# Designing a minibinder for a MoaD/ThiS family protein

An arginine on a short helix is the most distinctive residue of this site on the target, a MoaD/ThiS family protein from Alteromonadaceae. Nearby, two phenylalanines form a hydrophobic patch on the strands. All structures and outcomes here are computed, and none has been measured.

Target sequence: MATVKFFASVREQLHTSEVAVSIHEMTGETSATVTELVTGMIKDDEKWQLLSAEHLLVAVNQTMSSRDTVIKDSDEIAFFPAVTGG

Starting binder, 63 residues: GRPLSENERLALMLYRMESEVLQREKEEMLRENPGITEEEGDAFVAREMAEFEPLMKAVLRAQ

The predicted pose of the binder on its target:
């Protein structure tokens, strides 16, 4: 299972700090992109639509990442808001 | 003083946002669960901040 974590306003808006998702069960493959993960989550429950917002940043295994980053089961994926500087 | 870098601003704002969110969650937890002590609420916040700290370091490292 991959661990999907939410921080700051994302955790507050979802009322959830983390969920477990099986990449293998969702896609039939051993890996997926972050985009494919989010798409599969939305198909399961549209509350996850929030994760498609362009302003959200993503980290994979504690490394700032992009939505094109390839992930597998046992990975940790974090979503958190971008904040605009002054 | 020098202006903060973009990564430093993001890290500070994320820290503030996470801290504020967790404080609100602690307050809600204590309000909804009379058997939970203030000390247990503080332990919850500390545990959640410890999970957040590696993310903050990742933001500071980002190029």
């Amino acid at each position: 299972m991959a661990t999907v974590k939410f921080f700051a306003s994302v955790r507050e808006q979802l009322h959830t700090s983390e969920v477990a998702v099986s990449i293998h069960e969702m896609t039939g493959e051993t890996s997926a992109t972050v985009t494919e993960l989010v798409t599969g989550m939305i198909k399961d429950d549209e509350k996850w639509q929030l994760l498609s917002a362009e302003h959200l940043l993503v980290a994979v295994n504690q490394t700032m990442s992009s939505r094109d980053t390839v992930i597998k089961d046992s990975d940790e994926i974090a979503f958190f808001p971008a904040v605009t500087g002054g | 003083g020098r202006p903060l870098s973009e990564n430093e601003r993001l890290a500070l704002m994320l820290y503030r946002m996470e801290s504020e969110v967790l404080q609100r969650e602690k307050e809600e937890m204590l309000r909804e669960n009379p058997g939970i002590t203030e000390e247990e609420g503080d332990a919850f916040v500390a545990r959640e901040m410890a999970e957040f700290e590696p993310l903050m370091k990742a933001v500071l490292r980002a190029q």

The binder meets the site with two helices. Its Glu18, Glu25 and Glu48 form salt bridges with that arginine, Arg11, while its Leu14, Phe52, Leu55 and Val59 cover the target's Phe7 and Phe80. Each variant is made from the running best, initially this design, and compared with it.

## The second helix and the target's strands

What does E51W/A58Y do?

Prediction: Affinity decreases sharply. Binder Glu51 pairs with target Lys5, and binder Ala58 rests against target Gln62, but with two aromatics there the binder cannot be placed reliably. Lost charge pairing or crowding could be responsible.

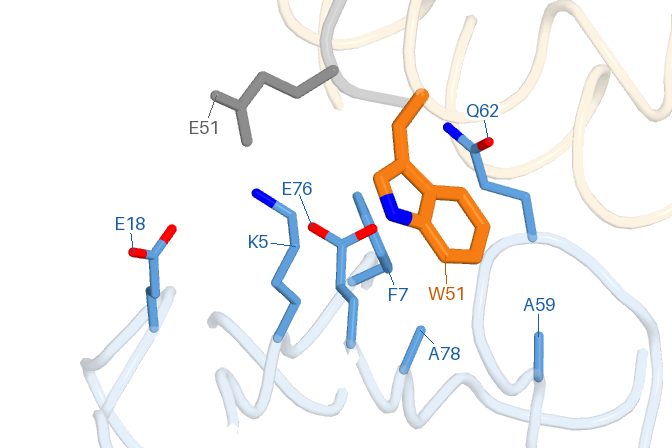
E51W near target Lys5 and Phe7, with the old side chain gray, the new one orange and target residues blue. In every panel, a dashed line is a polar contact in that particular model; the text counts only contacts that most of the models share.

How does L55V fare?

Prediction: Affinity increases. Valine keeps leucine's contacts with target Phe7 and Phe80, and binder Ala58 now reaches target Thr63. The shorter side chain may let the helix settle closer. L55V is carried forward.

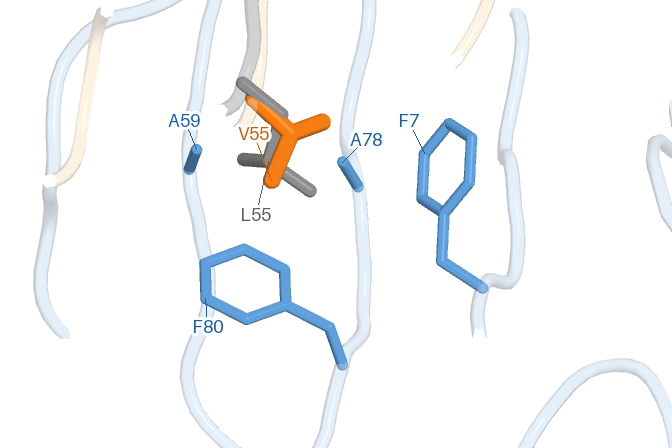
L55V beside target Phe7, Ala59, Ala78 and Phe80.

## Around the target's arginine

What follows from V21L/E48D?

Prediction: The pair is expected to hurt badly. Binder Val21 touches target Ala8, Arg11 and Glu12, whereas leucine misses the arginine. Binder Asp48 loses glutamate's salt bridge to it, probably because the same charge sits on a shorter side chain. Neither substitution is tested alone.

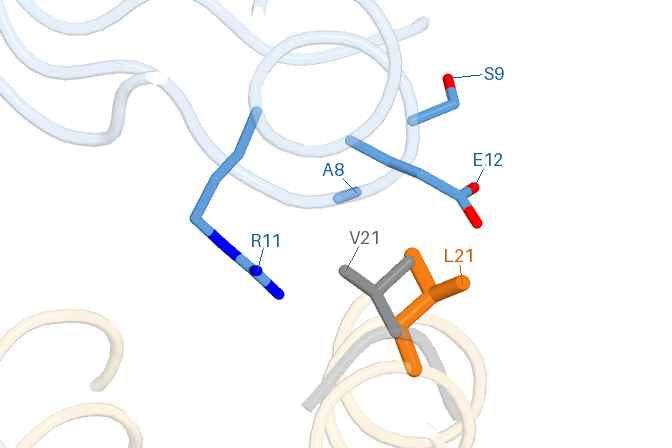
V21L beside target Ala8, Arg11 and Glu12.

And from L22Q/E48D?

Prediction: Affinity falls steeply, and no dependable bound arrangement emerges. Binder Leu22 only grazes target Arg11, while binder Glu48 bridges to it. Shortening this acid is a plausible shared cause with the previous variant, though unproven.

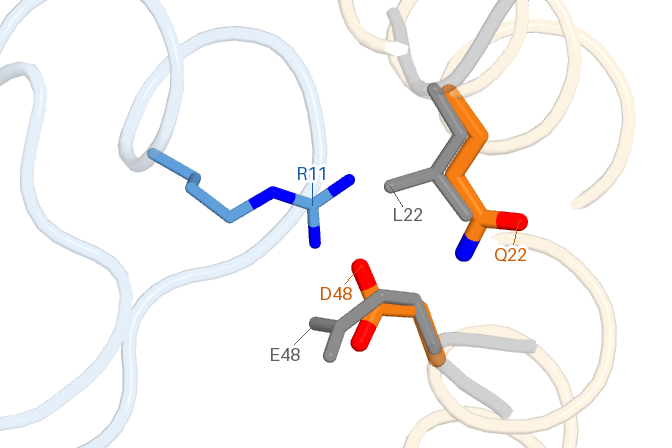
L22Q/E48D around target Arg11.

## Along both binder helices

What happens with A58F?

Prediction: Affinity decreases greatly. Binder Ala58 fits against target Gln62 and Thr63, and phenylalanine leaves the complex uncertain. There is probably too little room for a ring.

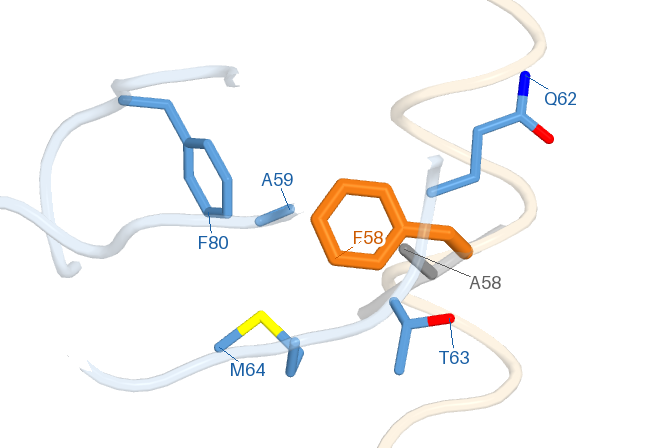
A58F near target Gln62, Thr63 and Met64.

What is the effect of E25D/V59L?

Prediction: A large loss of affinity is expected, with no reliable placement. Shortening binder Glu25 may break its salt bridge to target Arg11, while enlarging binder Val59 may crowd its partner, target Phe80. The two effects cannot be separated.

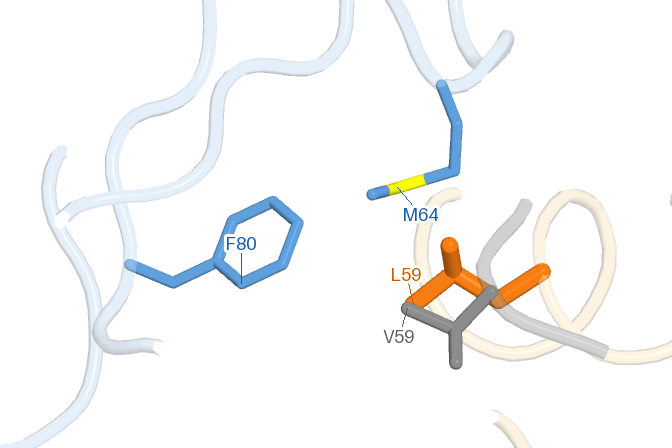
V59L laid onto the earlier design's pose, near target Met64 and Phe80.

How does P54A compare?

Prediction: It is expected to hurt severely. Binder Pro54 lies against target Gln62, but alanine makes no lasting contact. Binder Glu51 also loses its salt bridge to target Lys5, and binder Arg61 its hydrogen bond to the target's Gln62 backbone. Proline may therefore position this whole stretch.

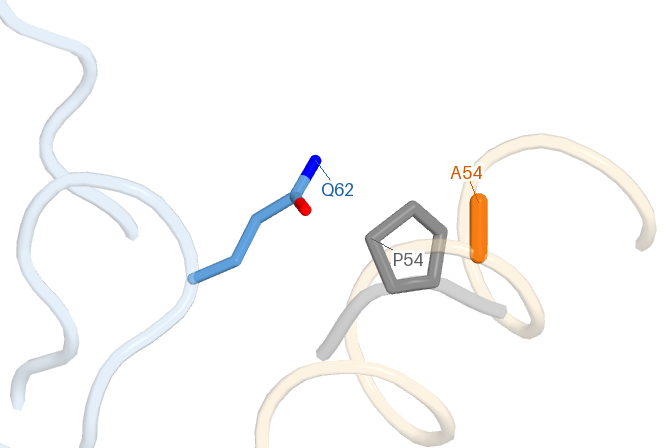
P54A beside target Gln62.

What does R24Q/V55I change?

Prediction: Affinity decreases. The salt bridge from binder Arg24 to target Glu12 dwindles to a glancing contact. Binder Ile55 keeps both target phenylalanines and adds target Ala78, yet binder Leu14 and Val21 lose target Pro81 and Arg11, respectively. One added contact need not improve the whole interface.

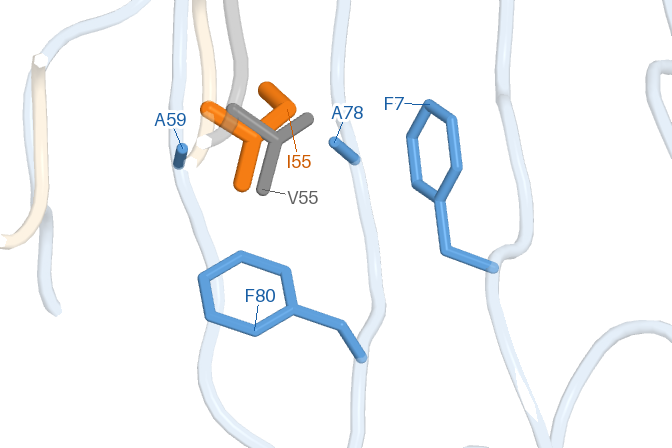
V55I beside target Phe7, Ala78 and Phe80.

What about E18V/R61L?

Prediction: Affinity drops sharply, and the binder's position becomes uncertain. Binder Glu18 touches the target's Phe7, hydrogen-bonds to its Ala8 backbone and pairs with its Arg11. Binder Arg61 bonds to the target's Gln62 backbone. Hydrocarbon side chains can make none of these polar interactions, which likely explains the drop.

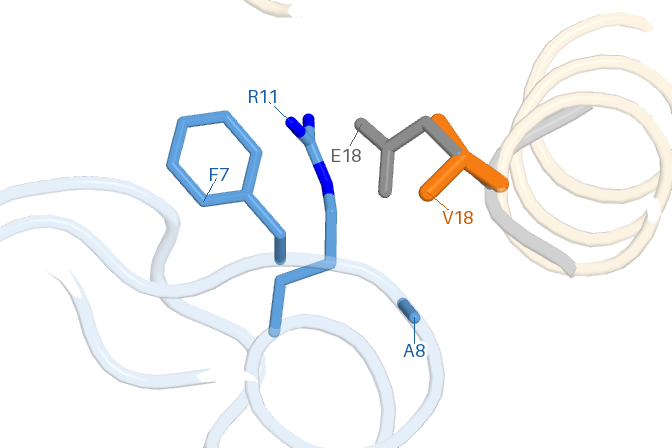
E18V laid onto the earlier design's pose, near target Phe7, Ala8 and Arg11.

## The target's helix and the glutamine loop

How does the binder respond to F44L?

Prediction: The substitution is expected to hurt. Binder Phe44 merely brushes target Arg11, and leucine has no steady contact. However, binder Leu14, Glu18 and Val21 lose their packing against target Pro81, Phe7 and Arg11, respectively. The ring may support the first helix from within the binder.

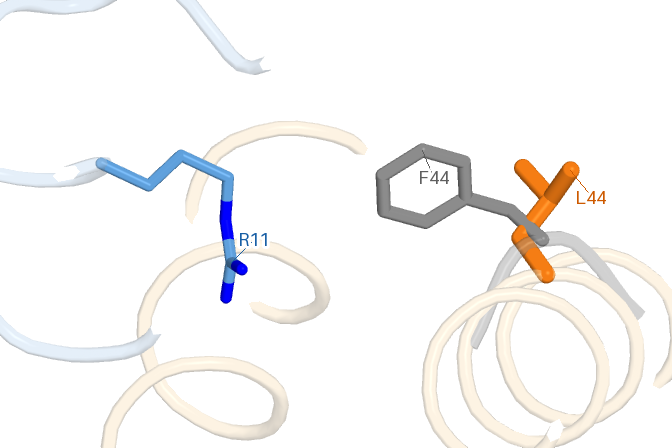
F44L near target Arg11.

What does E25N do?

Prediction: Affinity decreases greatly. Shorter and neutral, asparagine only skims target Arg11 and Glu12, and glutamate's salt bridge to the arginine is gone. Binder Leu10, Leu14 and Val21 also lose contacts, suggesting that the bridge helps seat the helix.

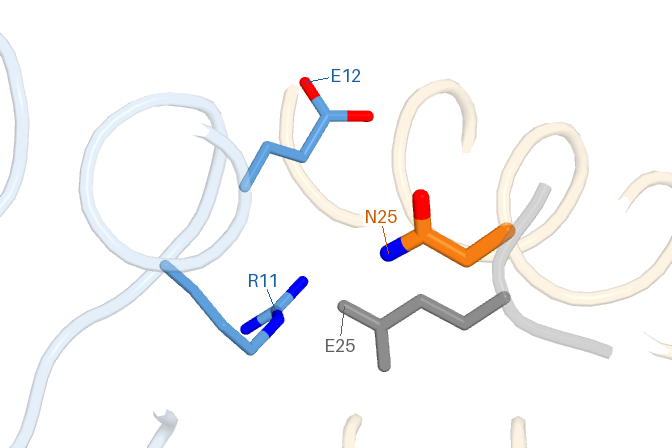
E25N beside target Arg11 and Glu12.

Where does P54L lead?

Prediction: Affinity falls far below that of the running best. With leucine replacing the proline that meets target Gln62, no trustworthy complex emerges. Hydrophobic bulk apparently cannot stand in for proline's shape or backbone constraint.

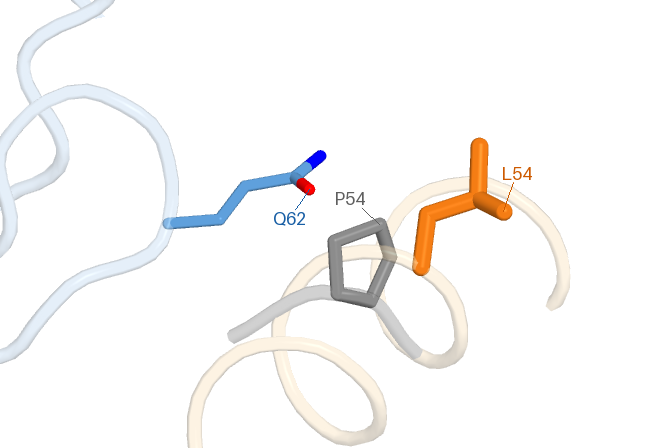
P54L beside target Gln62.

## The first helix and the target's loops

What is the effect of M17R?

Prediction: Affinity decreases. Binder Met17 touches target Ala8, Pro81 and Val83. Arginine keeps only the first and adds a salt bridge to target Glu12, which may not repay the lost packing and the cost of partly burying a charge.

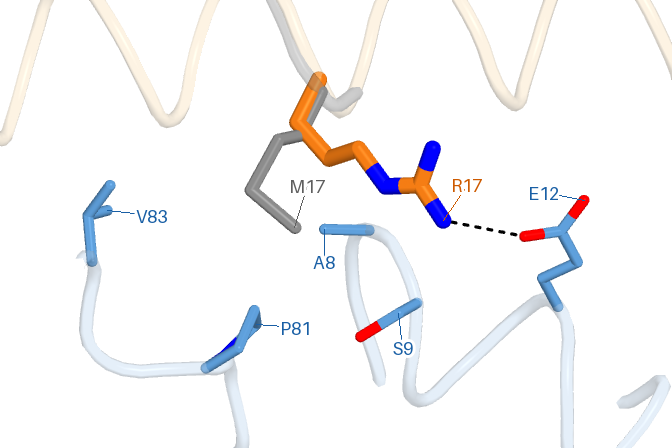
M17R among target Ala8, Glu12, Pro81 and Val83.

And of L10Q/M17Q?

Prediction: The pair is expected to help. Binder Gln17 also keeps target Ala8 and gives up Pro81 and Val83, but hydrogen-bonds to both the backbone and side chain of target Ser9. Binder Gln10 retains little of leucine's contact with target Val83, and binder Ala58 loses target Gln62. The new bonds may outweigh these losses, although neither substitution is isolated. Both join L55V in the running best.

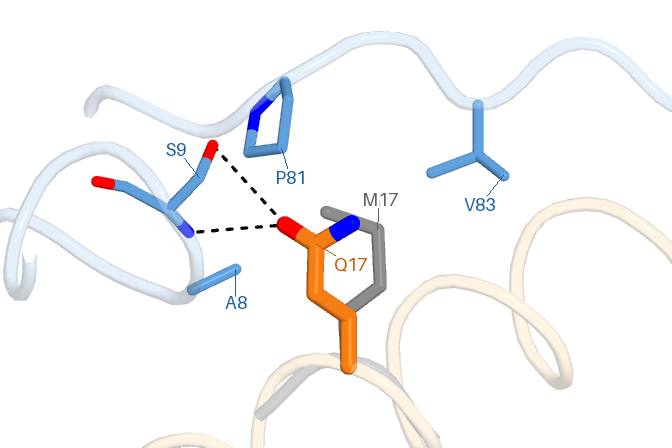
M17Q among target Ala8, Ser9, Pro81 and Val83.

## The borders of the aromatic patch

How does A58D fare?

Prediction: It is expected to hurt greatly. Alanine rests on target Thr63, while aspartate yields no reliable complex. Together with phenylalanine, this suggests a tight spot, where shielding a charge from water would add a further cost.

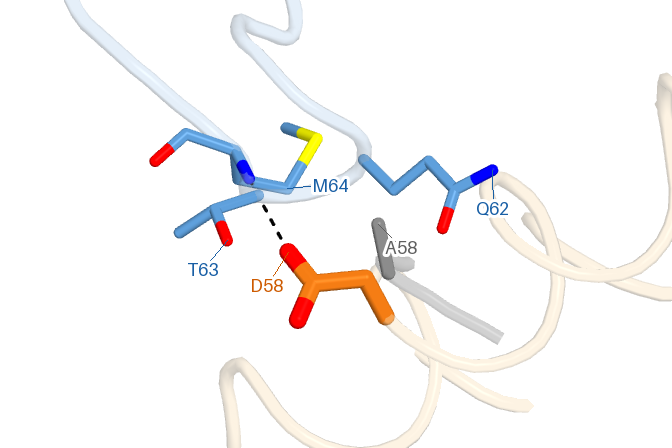
A58D near target Gln62, Thr63 and Met64.

What happens with Q17N/P54G?

Prediction: Affinity decreases steeply. Binder Asn17 loses the bonds to target Ser9, and binder Gly54 scarcely reaches target Gln62. Binder Ala58 regains that glutamine, but binder Val21 loses target Arg11. A shorter amide and a more flexible backbone could both contribute.

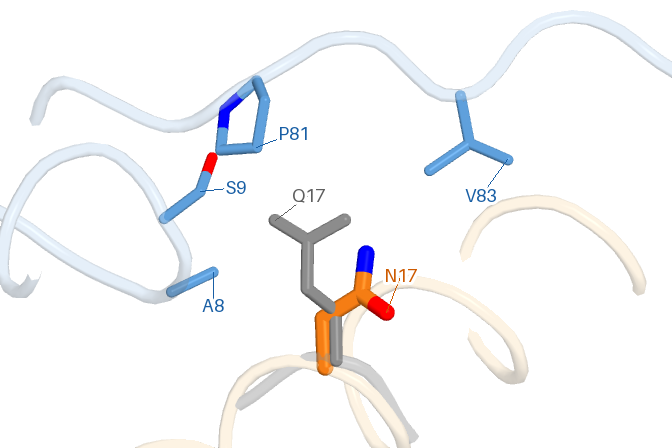
Q17N near target Ala8, Ser9 and Val83.

What does E18K bring?

Prediction: Affinity suffers a large drop, and the binder cannot be placed with confidence. Lysine cannot accept glutamate's hydrogen bond from the target's Ala8 backbone, and probably repels target Arg11.

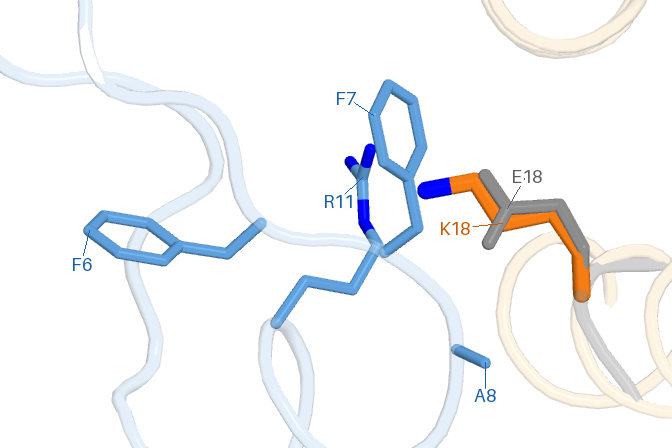
Binder E18K laid onto the earlier design's pose, near target Phe7, Ala8 and Arg11.

How does P54T/V55M compare?

Prediction: This pair is expected to hurt badly. Binder Thr54 loses target Gln62, while binder Met55 keeps target Phe7 but trades Phe80 for Gln62. Binder Arg61 loses its hydrogen bond to the target's backbone, and neighbouring contacts rearrange, suggesting that either substitution or both shift the helix.

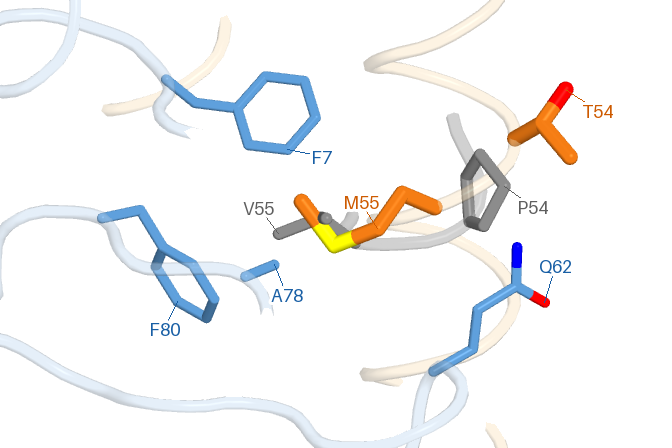
P54T/V55M near target Phe7, Gln62 and Phe80.

## The whole interface

The best design overall carries L10Q/M17Q/L55V, with a confidently modelled interface and much higher predicted affinity than the start.

Final sequence: GRPLSENERQALMLYRQESEVLQREKEEMLRENPGITEEEGDAFVAREMAEFEPVMKAVLRAQ

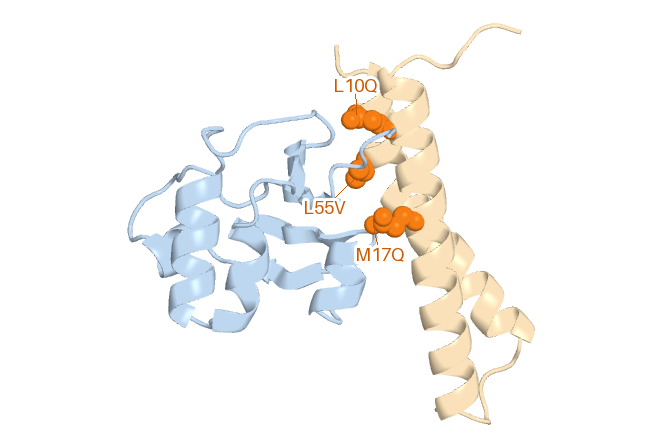
The final complex, with the target pale blue, the binder pale orange and the L10Q/M17Q/L55V side chains as orange spheres.

The predictions favor glutamates at binder positions 18, 25 and 48 around target Arg11, with binder Arg24 and Glu51 paired to target Glu12 and Lys5. At binder position 17, they favor a neutral amide long enough to reach target Ser9, tested only alongside binder Gln10.

Over the target's Phe7 and Phe80, the favored binder keeps Leu14, Phe52 and Val59 and uses a compact Val55. It also retains Pro54, a small Ala58 and Arg61 along the target's Gln62 loop, and Phe44 at the fringe. The predictions argue against shortening, neutralizing or reversing the acids around the arginine, replacing the proline, or adding bulk or charge at binder position 58.